The target is an F-box domain-containing protein from Rhizophagus, possibly a single domain of it.

Target sequence: MLNGNSHGNIKNIDIRNDHNFRYTKRLYKFIAINCPKIESLGINIQFKNLGGIKEIFLNCTRLNKLELYIVDIEDEEDNCDEILNILADYSPKTFKIFSFNKDFIFSVDGLQNFFEKWRGRIPIKFVTRFYRCRYFTQEHIKIIKKYFDEGVVDIKLSHLYHN

Starting nanobody, numbered sequentially along the chain: QVQLQESGGGLVQAGGSLRLSCAASGSISDDDTAGWYRQAPGKQRELVAAIFGTTITIYANSVKGRFTISRDNAANTVYLQMNSLKPEDTAVYYCNVIRAVSEDDEPSYWGQGTQVTVSS

The predicted pose of the binder on its target:
């Protein structure tokens, strides 16, 4: 019934300039209920709130671009592989662009598992805001390059090899 | 129960400005969500703007840069400043408040609406 009440005029939401995170759960619910036709979402996000993106994917079935700016990674032990699992398992079939800031931490195994799950879908475009993620090691680059060559991920290669 | 009363609508020439107010009968806290919706004749109701706390705002693309939502908790009032008005902005504008009683109890309250008419 939400779609019958003209909630479909909002296609793009970008609120990455806001640093108040106590409203994150309500914001996700609000977007899911009132903005189900969004095609692009950009938000600042805390590590503990990565799981909430699942609700967005389940309700916003036209979403094709997600931009996340993670703001509270303090330790290299803080593994963000959860968002890769959510992308693979819950993103709409037309989802194609994941943009993330340099502070995301992904394991090599997490990336490899994600790319294998993604195989057969529209190639996912990874976009970093400036250059590559600062936690990408040579092993990360090797895995990303392999899946780029296999047509699973699309990435600007110059950003991958520059610091 | 929270009762909402909109005011500030009326007739205005294109390019003009209006400020809508939504007075609440009870306290509105920073945890509550407020919004403005509009419905033009023959069209479905659409979200215009929403505010979470005092700083997180969402705007419909058609009003970005022209409209500003804000709130004054001391006055229990939500505002919509509408600048550079266009005939396309003609609609009944409704205030909405969602109370954060608990995670499972977020009742929604609506005002009666205020007419905005923008003449060319």
């Amino acid at each position: 019934m939400l779609n019958g009440n003209s909630h479909g005029n909002i296609k793009n939401i970008d609120i990455r300039n806001d640093h108040n995170f106590r409203y994150t759960k309500r914001l996700y619910k609000f977007i899911a209920i009132n903005c189900p036709k969004i095609e692009s979402l950009g938000i600042n996000i805390q590590f503990k709130n990565l799981g909430g993106i699942k609700e967005i994917f389940l309700n916003c079935t036209r979403l094709n671009k997600l931009e996340l700016y993670i703001v509270d990674i303090e330790d290299e032990e803080d593994n963000c592989d959860e968002i890769l699992n959510i992308l693979a398992d819950y993103s709409p079939k037309t989802f194609k662009i994941f943009s993330f800031n340099k502070d995301f931490i992904f394991s090599v195994d997490g990336l490899q598992n994600f790319f294998e799950k993604w195989r057969g879908r529209i190639p996912i475009k990874f976009v970093t805001r400036f250059y590559r993620c600062r936690y990408f090691t040579q092993e990360h680059i090797k895995i990303i390059k392999k899946y780029f060559d296999e047509g699973v991920v699309d990435i600007k290669l110059s950003h991958l090899y520059h610091n | 129960q929270v009762q909402l009363q909109e005011s500030g609508g009326g007739l205005v020439q294109a390019g003009g400005s209006l400020r809508l107010s939504c007075a609440a009968s009870g306290s509105i806290s920073d945890d509550d969500t407020a919004g403005w919706y509009r419905q033009a004749p023959g069209k479905q109701r659409e979200l215009v703007a929403a505010i979470f706390g005092t700083t997180i705002t969402i705007y419909a693309n058609s009003v970005k840069g022209r409209f500003t939502i804000s709130r004054d908790n001391a006055a229990n009032t939500v505002y919509l400043q509408m600048n550079s008005l266009k005939p396309e902005d003609t609609a009944v504008y409704y205030c909405n408040v969602i109370r954060a009683v608990s995670e499972d109890d977020e009742p929604s309250y609506w005002g009666q609406g205020t007419q905005v008419t923008v003449s060319s």

Every structure and binding outcome described here is a computational prediction, not a measurement.

## Round 1: Asp32 and Ile58

The first mutant, p.Asp32Tyr + p.Ile58Leu, is predicted to reduce affinity. In the binder's CDR1, Asp32 grazes target Arg26, whereas tyrosine finds no steady partner. In CDR2, Leu58 keeps isoleucine's contact with target Phe30 and adds Ile13 and Ile15, but binder Glu106 loses its salt bridges to target Arg26 and Lys29. Neither substitution can be blamed alone. The starting design remains the template, the best design so far, on which each round builds.

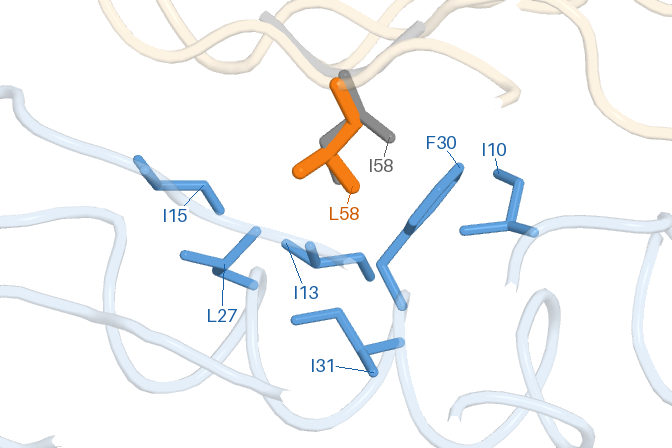
The p.Ile58Leu site near target Ile13, Ile15 and Phe30, with the old side chain gray, the new one orange and target residues blue. Only one of the repeated predictions is pictured each time, with dashes for its possible hydrogen bonds; the text goes by what most predictions agree on, which may be fewer bonds.

## Round 2: Ile58

The p.Ile58Val variant is predicted to bind the target worse than the template. Valine, one carbon shorter, rests against target Ile13 instead of Phe30. The lost reach probably matters on this hydrophobic surface, and Ile58 stays.

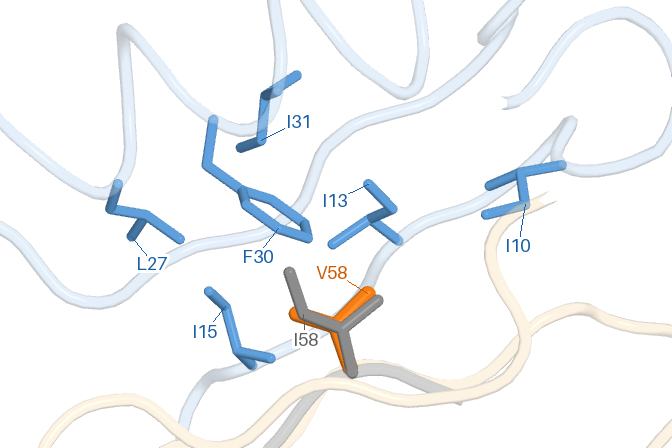
The p.Ile58Val substitution among target Ile10, Ile13 and Phe30.

## Round 3: Ile58 again

Introducing p.Ile58Thr leaves the nanobody a much weaker predicted binder, with no reliable bound structure. Threonine resembles valine in shape but carries a hydroxyl, which plausibly suits the greasy surroundings of target Phe30 poorly. The template is unchanged.

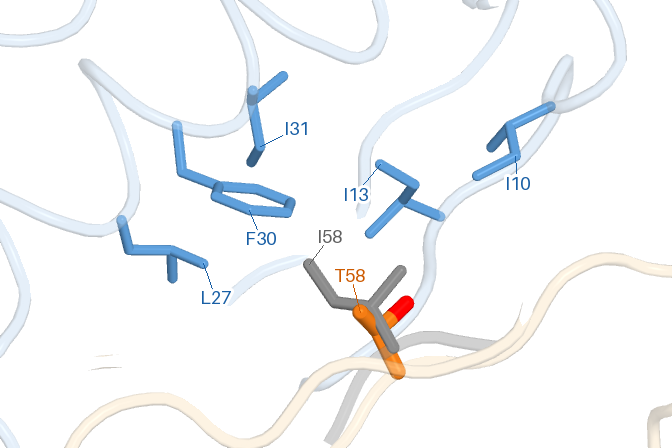
The p.Ile58Thr variant laid onto the template's pose, near target Ile10, Ile13 and Phe30.

## Round 4: Asp32

For p.Asp32Leu, the prediction is affinity-neutral. Leucine skims target Tyr23 and Arg26, much as aspartate skims Arg26, and neighboring binder Thr33 now leans on Arg26. The negative charge seems dispensable in this template, but without a gain, Asp32 stays.

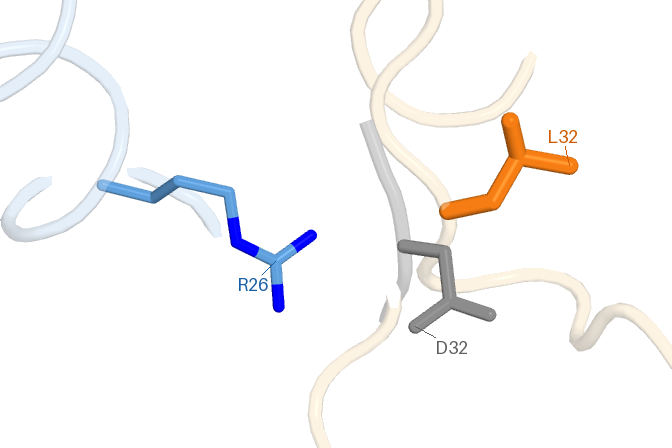
The p.Asp32Leu substitution beside target Arg26.

## Round 5: Ile56

The p.Ile56Leu variant is expected to bind about as well as the template. Ile56, in CDR2, lies against target Asp18 and Tyr23 and makes a backbone hydrogen bond to Asp18. Leucine loses that bond and trades Tyr23 for Ile15, while binder Glu106 settles against target Arg26. Either aliphatic side chain appears to serve, and Ile56 is kept.

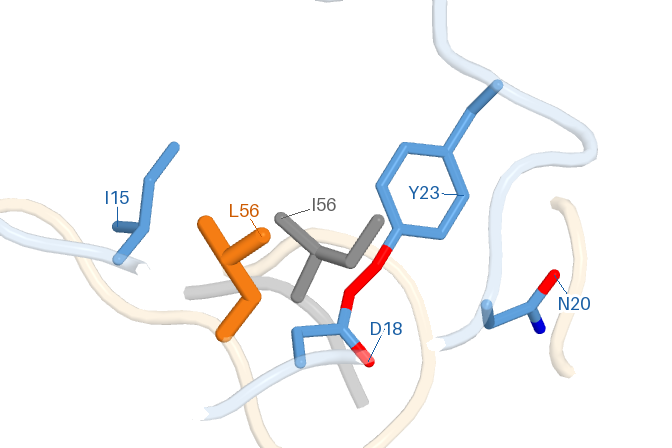
The p.Ile56Leu substitution near target Ile15, Asp18 and Tyr23.

## Round 6: Phe52 and Thr57

Together, p.Phe52Asp + p.Thr57Trp make a far weaker predicted binder and are dropped. In the template's CDR2, Phe52 nestles against target Tyr23, Leu27 and Phe30, while Thr57 only brushes Ile15. The variant cannot be placed with confidence. Putting a charge against that hydrophobic patch is the likely problem, though the bulky tryptophan may contribute.

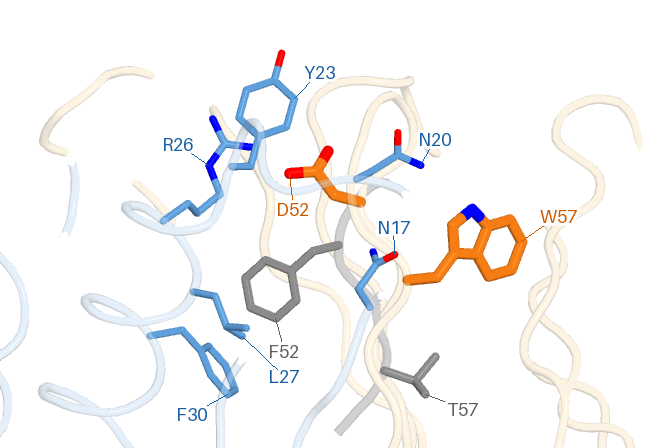
The p.Phe52Asp + p.Thr57Trp substitutions, with target Asn17, Tyr23, Leu27 and Phe30.

## Round 7: Thr55

The p.Thr55Asn mutant is classed as neutral for predicted affinity. Threonine, in CDR2, hydrogen-bonds to target Asp18, which asparagine hardly reaches. That bond apparently adds little, as is common where water can compete. The template keeps Thr55.

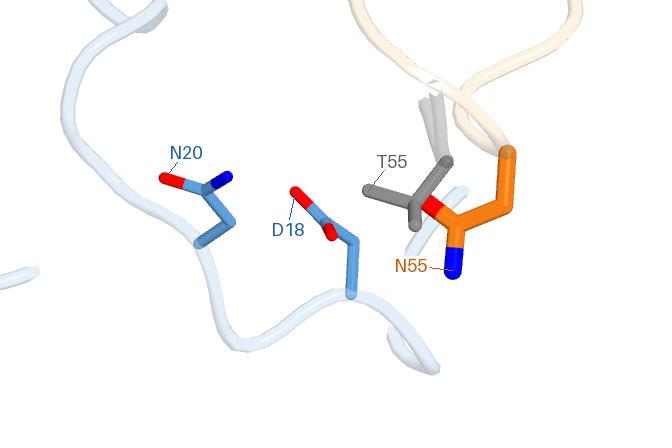
The p.Thr55Asn substitution beside target Asp18 and Asn20.

## Round 8: Gly53 and Ile56

The p.Gly53Tyr + p.Ile56His variant is modelled as binding worse and is set aside. In the template's CDR2, Gly53 just meets target Tyr23, and Ile56 covers Asp18 and Tyr23. No dependable pose emerges with the new rings. Either could crowd this spot, but their effects cannot be separated.

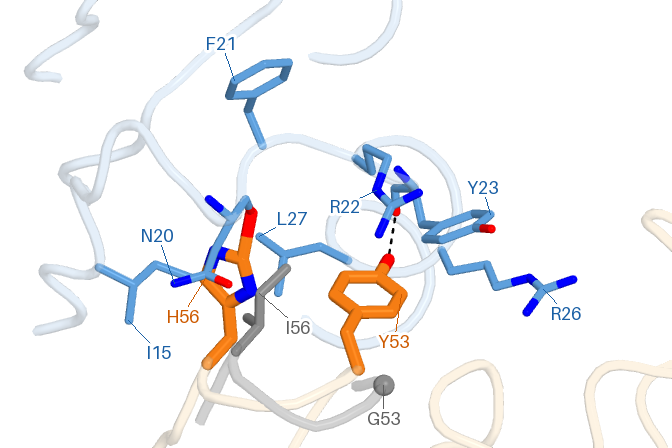
The p.Gly53Tyr + p.Ile56His substitutions near target Ile15, Phe21 and Tyr23.

## Round 9: Gly53

On its own, p.Gly53Phe leaves a weaker predicted binder. The ring presses on target Asn20 and Tyr23, but the nanobody shifts, and Tyr23 loses both its backbone hydrogen bond with binder Asp30 and its packing with binder Phe52. Glycine, which stays, may be valuable because it leaves its neighbors room.

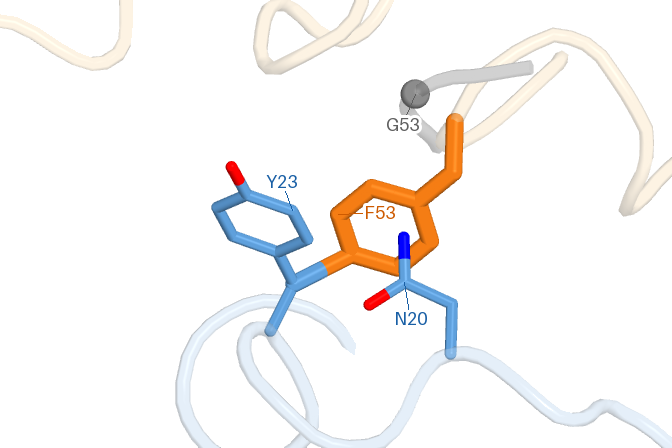
The p.Gly53Phe substitution with target Asn20 and Tyr23.

## Round 10: Thr33 and Gly53

The prediction for p.Thr33Gln + p.Gly53Tyr is strongly affinity-reducing, and neither is retained. Thr33, in CDR1, normally sits against target Phe30, with Gly53 at the edge of Tyr23, but the variant yields no trustworthy complex. A ring at 53 is again suspect, and long, polar glutamine may be a poor partner for Phe30.

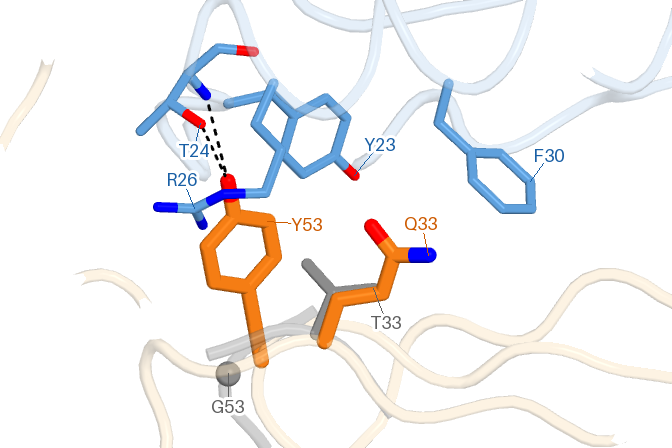
The p.Thr33Gln + p.Gly53Tyr substitutions near target Tyr23, Arg26 and Phe30.

## Round 11: Thr33

The p.Thr33Val variant is predicted to bind the target better. Valine swaps threonine's hydroxyl for a methyl and keeps the contact with target Phe30, which binder Ile98, in CDR3, now also reaches. A fully nonpolar side chain of the same shape probably suits the aromatic ring better. This variant becomes the template.

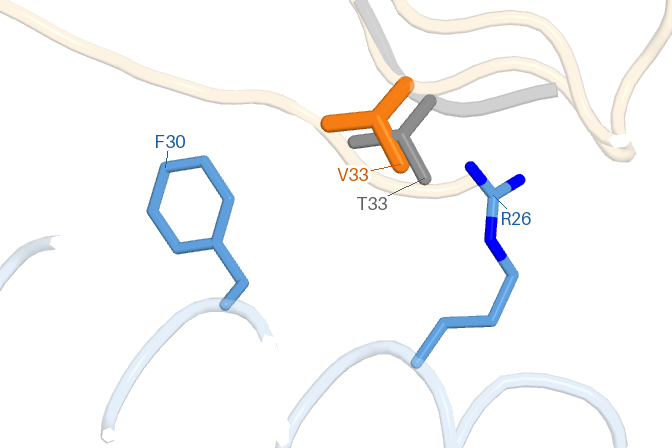
The p.Thr33Val substitution beside target Arg26 and Phe30.

## Round 12: Phe52 and Val101

Adding p.Phe52Trp + p.Val101Ile leaves the nanobody a weaker binder in the prediction. Tryptophan meets the same target residues as phenylalanine: Tyr23, Leu27 and Phe30. Neither valine nor isoleucine at 101, in CDR3, holds a steady contact. Binder Tyr37 regains a hydrogen bond to target Asn34, but binder Ile58 slips off Phe30. The responsible substitution is unclear, and the template stands.

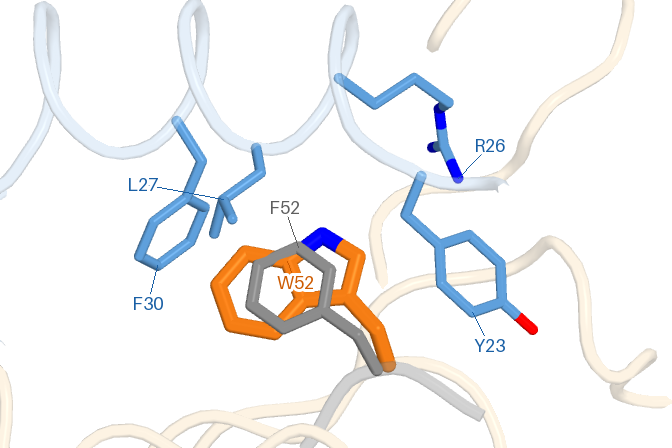
The p.Phe52Trp site with target Tyr23, Leu27 and Phe30.

## Round 13: Ile56

The p.Ile56Tyr mutant is classed as sharply reducing predicted affinity. In this template, Ile56 rests on target Tyr23. Tyrosine extends to Ile15, Asn17 and Asp18 and hydrogen-bonds to the backbone of Ile15 and Asp18. Binder Tyr37 and Asn61 also gain hydrogen bonds, to target Asn34 and Asn9. Binder Ile98 does leave target Phe30, but the contacts do not readily explain so large a drop. Ile56 stays.

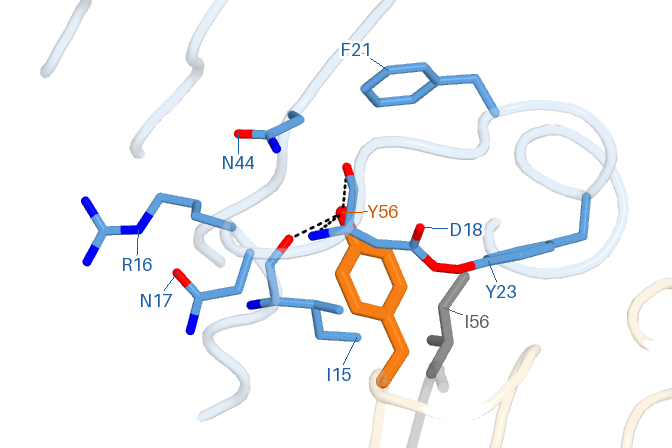
The p.Ile56Tyr substitution among target Ile15, Asn17, Asp18 and Tyr23.

## Round 14: Phe52 and Glu103

The p.Phe52His + p.Glu103Val variant is expected to bind far worse and is discarded. Its position on the target is uncertain. Glu103, in CDR3, only grazes target Lys29 in the template, so suspicion falls mainly on histidine, a smaller and more polar ring than phenylalanine to set against target Tyr23, Leu27 and Phe30.

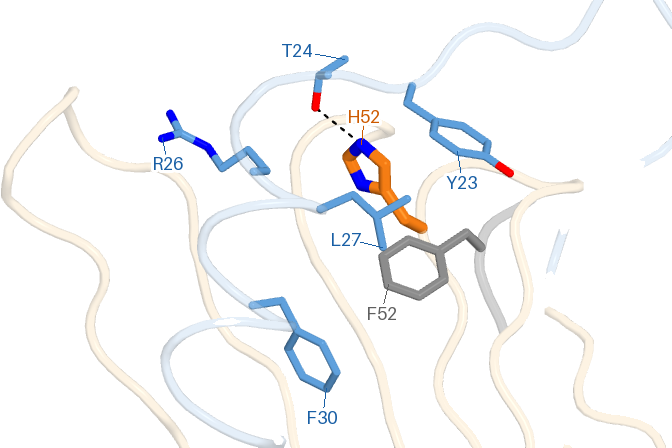
The p.Phe52His site near target Tyr23, Leu27 and Phe30.

## Round 15: Phe52 and Ile98

Combining p.Phe52Trp + p.Ile98Phe makes the nanobody a stronger predicted binder. Where Ile98 reaches only target Phe30, Phe98 spreads along the helix over Arg26, Lys29, Phe30 and Ile33. An aromatic ring can lie against the hydrocarbon stems of arginine and lysine as well as against nonpolar residues.

The pose shifts. Binder Trp52 holds target Tyr23 and Leu27, but it and Ile58 come off Phe30. Binder Asp31 trades its salt bridge to target Arg22 for a hydrogen bond to Thr24 and packing with Thr24 and Arg26, while binder Asp30 loses its backbone bond to Tyr23.

Since Trp52 also appears in round 12's weaker variant, Phe98 is the likelier source of the gain, though it is never tested alone. Both enter the template.

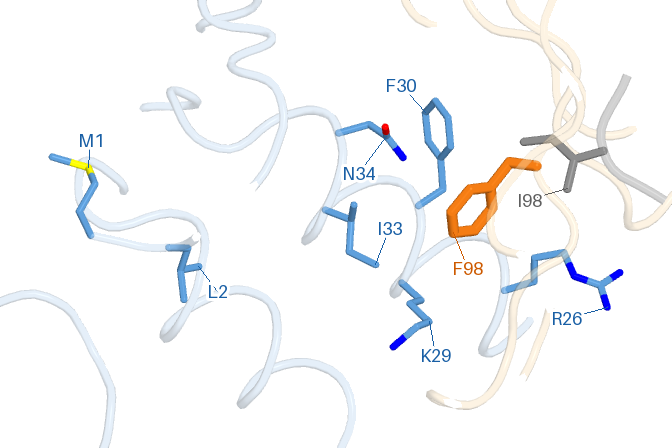
The p.Ile98Phe site against target Arg26, Lys29, Phe30 and Ile33.

## Round 16: Ala100

The predicted effect of p.Ala100Lys is a large loss of affinity, with no credible bound pose. Alanine, in CDR3, sits at the fringe of target Arg26 and Lys29. A long, positive side chain could be both crowded and repelled there, and Ala100 is kept.

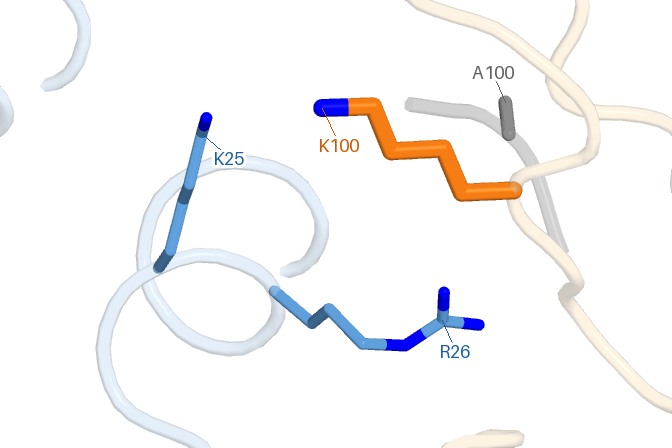
The p.Ala100Lys substitution near target Lys25 and Arg26.

## Round 17: Tyr59

The p.Tyr59Leu variant is computed to bind about as well as the template. Either side chain at this CDR2 position makes only glancing contact with target Ile10, although binder Ala100 now leans on target Lys29. The position seems peripheral, and Tyr59 stays.

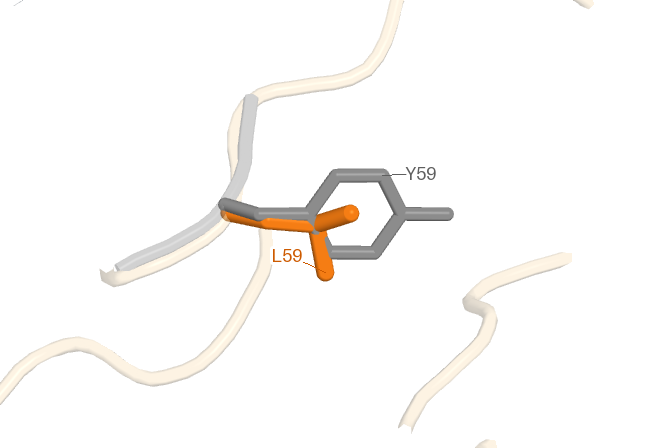
The p.Tyr59Leu substitution, with no target residue close enough to draw.

## Round 18: Ala34

Making p.Ala34Leu leaves an equally good predicted binder. Neither residue at this CDR1 position engages the target steadily, and framework Glu46 loses a hydrogen bond to target Asn9 at no evident cost. The substitution is not carried forward.

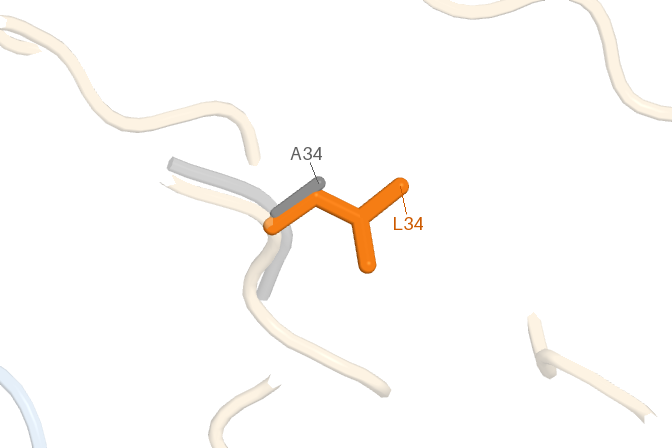
The p.Ala34Leu substitution, with no target residue near enough to show.

## The resulting design

The best design is the round 15 template, carrying p.Thr33Val + p.Phe52Trp + p.Ile98Phe. It is predicted to bind far better than the starting nanobody, with moderate confidence in the modelled interface.

Final sequence: QVQLQESGGGLVQAGGSLRLSCAASGSISDDDVAGWYRQAPGKQRELVAAIWGTTITIYANSVKGRFTISRDNAANTVYLQMNSLKPEDTAVYYCNVFRAVSEDDEPSYWGQGTQVTVSS

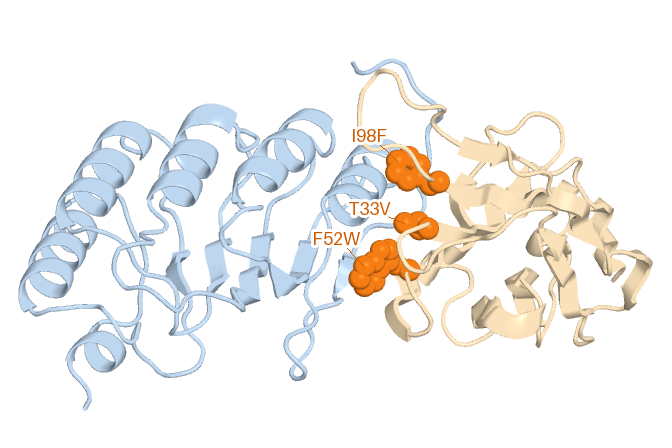
The whole complex, with the target pale blue, the binder pale orange and the side chains that differ from the start as orange spheres.

## What this target wants

The predictions favor nonpolar coverage of the target helix around Phe30. On the binder, that means a small hydrophobic valine at 33, supported by Leu47 and Ala50, and probably a phenylalanine at 98 spanning target Arg26 to Ile33. Position 52 appears to need a large hydrophobic aromatic against target Tyr23 and Leu27. Isoleucine does best at 58, ending up against target Ile10 and Ile13, while 56 accepts isoleucine or leucine.

Polar contacts surround this core. Binder Asp31 and Asp32 form salt bridges with target Arg26, and framework Tyr37, Gln44 and Glu46 hydrogen-bond to target Asn34, Ser6 and Asn9, respectively. Not all appear essential, and binder positions 32, 34, 55 and 59 each tolerate a substitution.

The predictions disfavor rings at binder positions 53 and 56, shorter or polar side chains at 58, and lysine at 100 beside the positively charged helix. Polar replacements at 52 and glutamine at 33 also look unfavorable, though they are seen only in combinations. Extra contacts alone do not ensure better predicted binding, and the models favor those that improve the fit around target Phe30.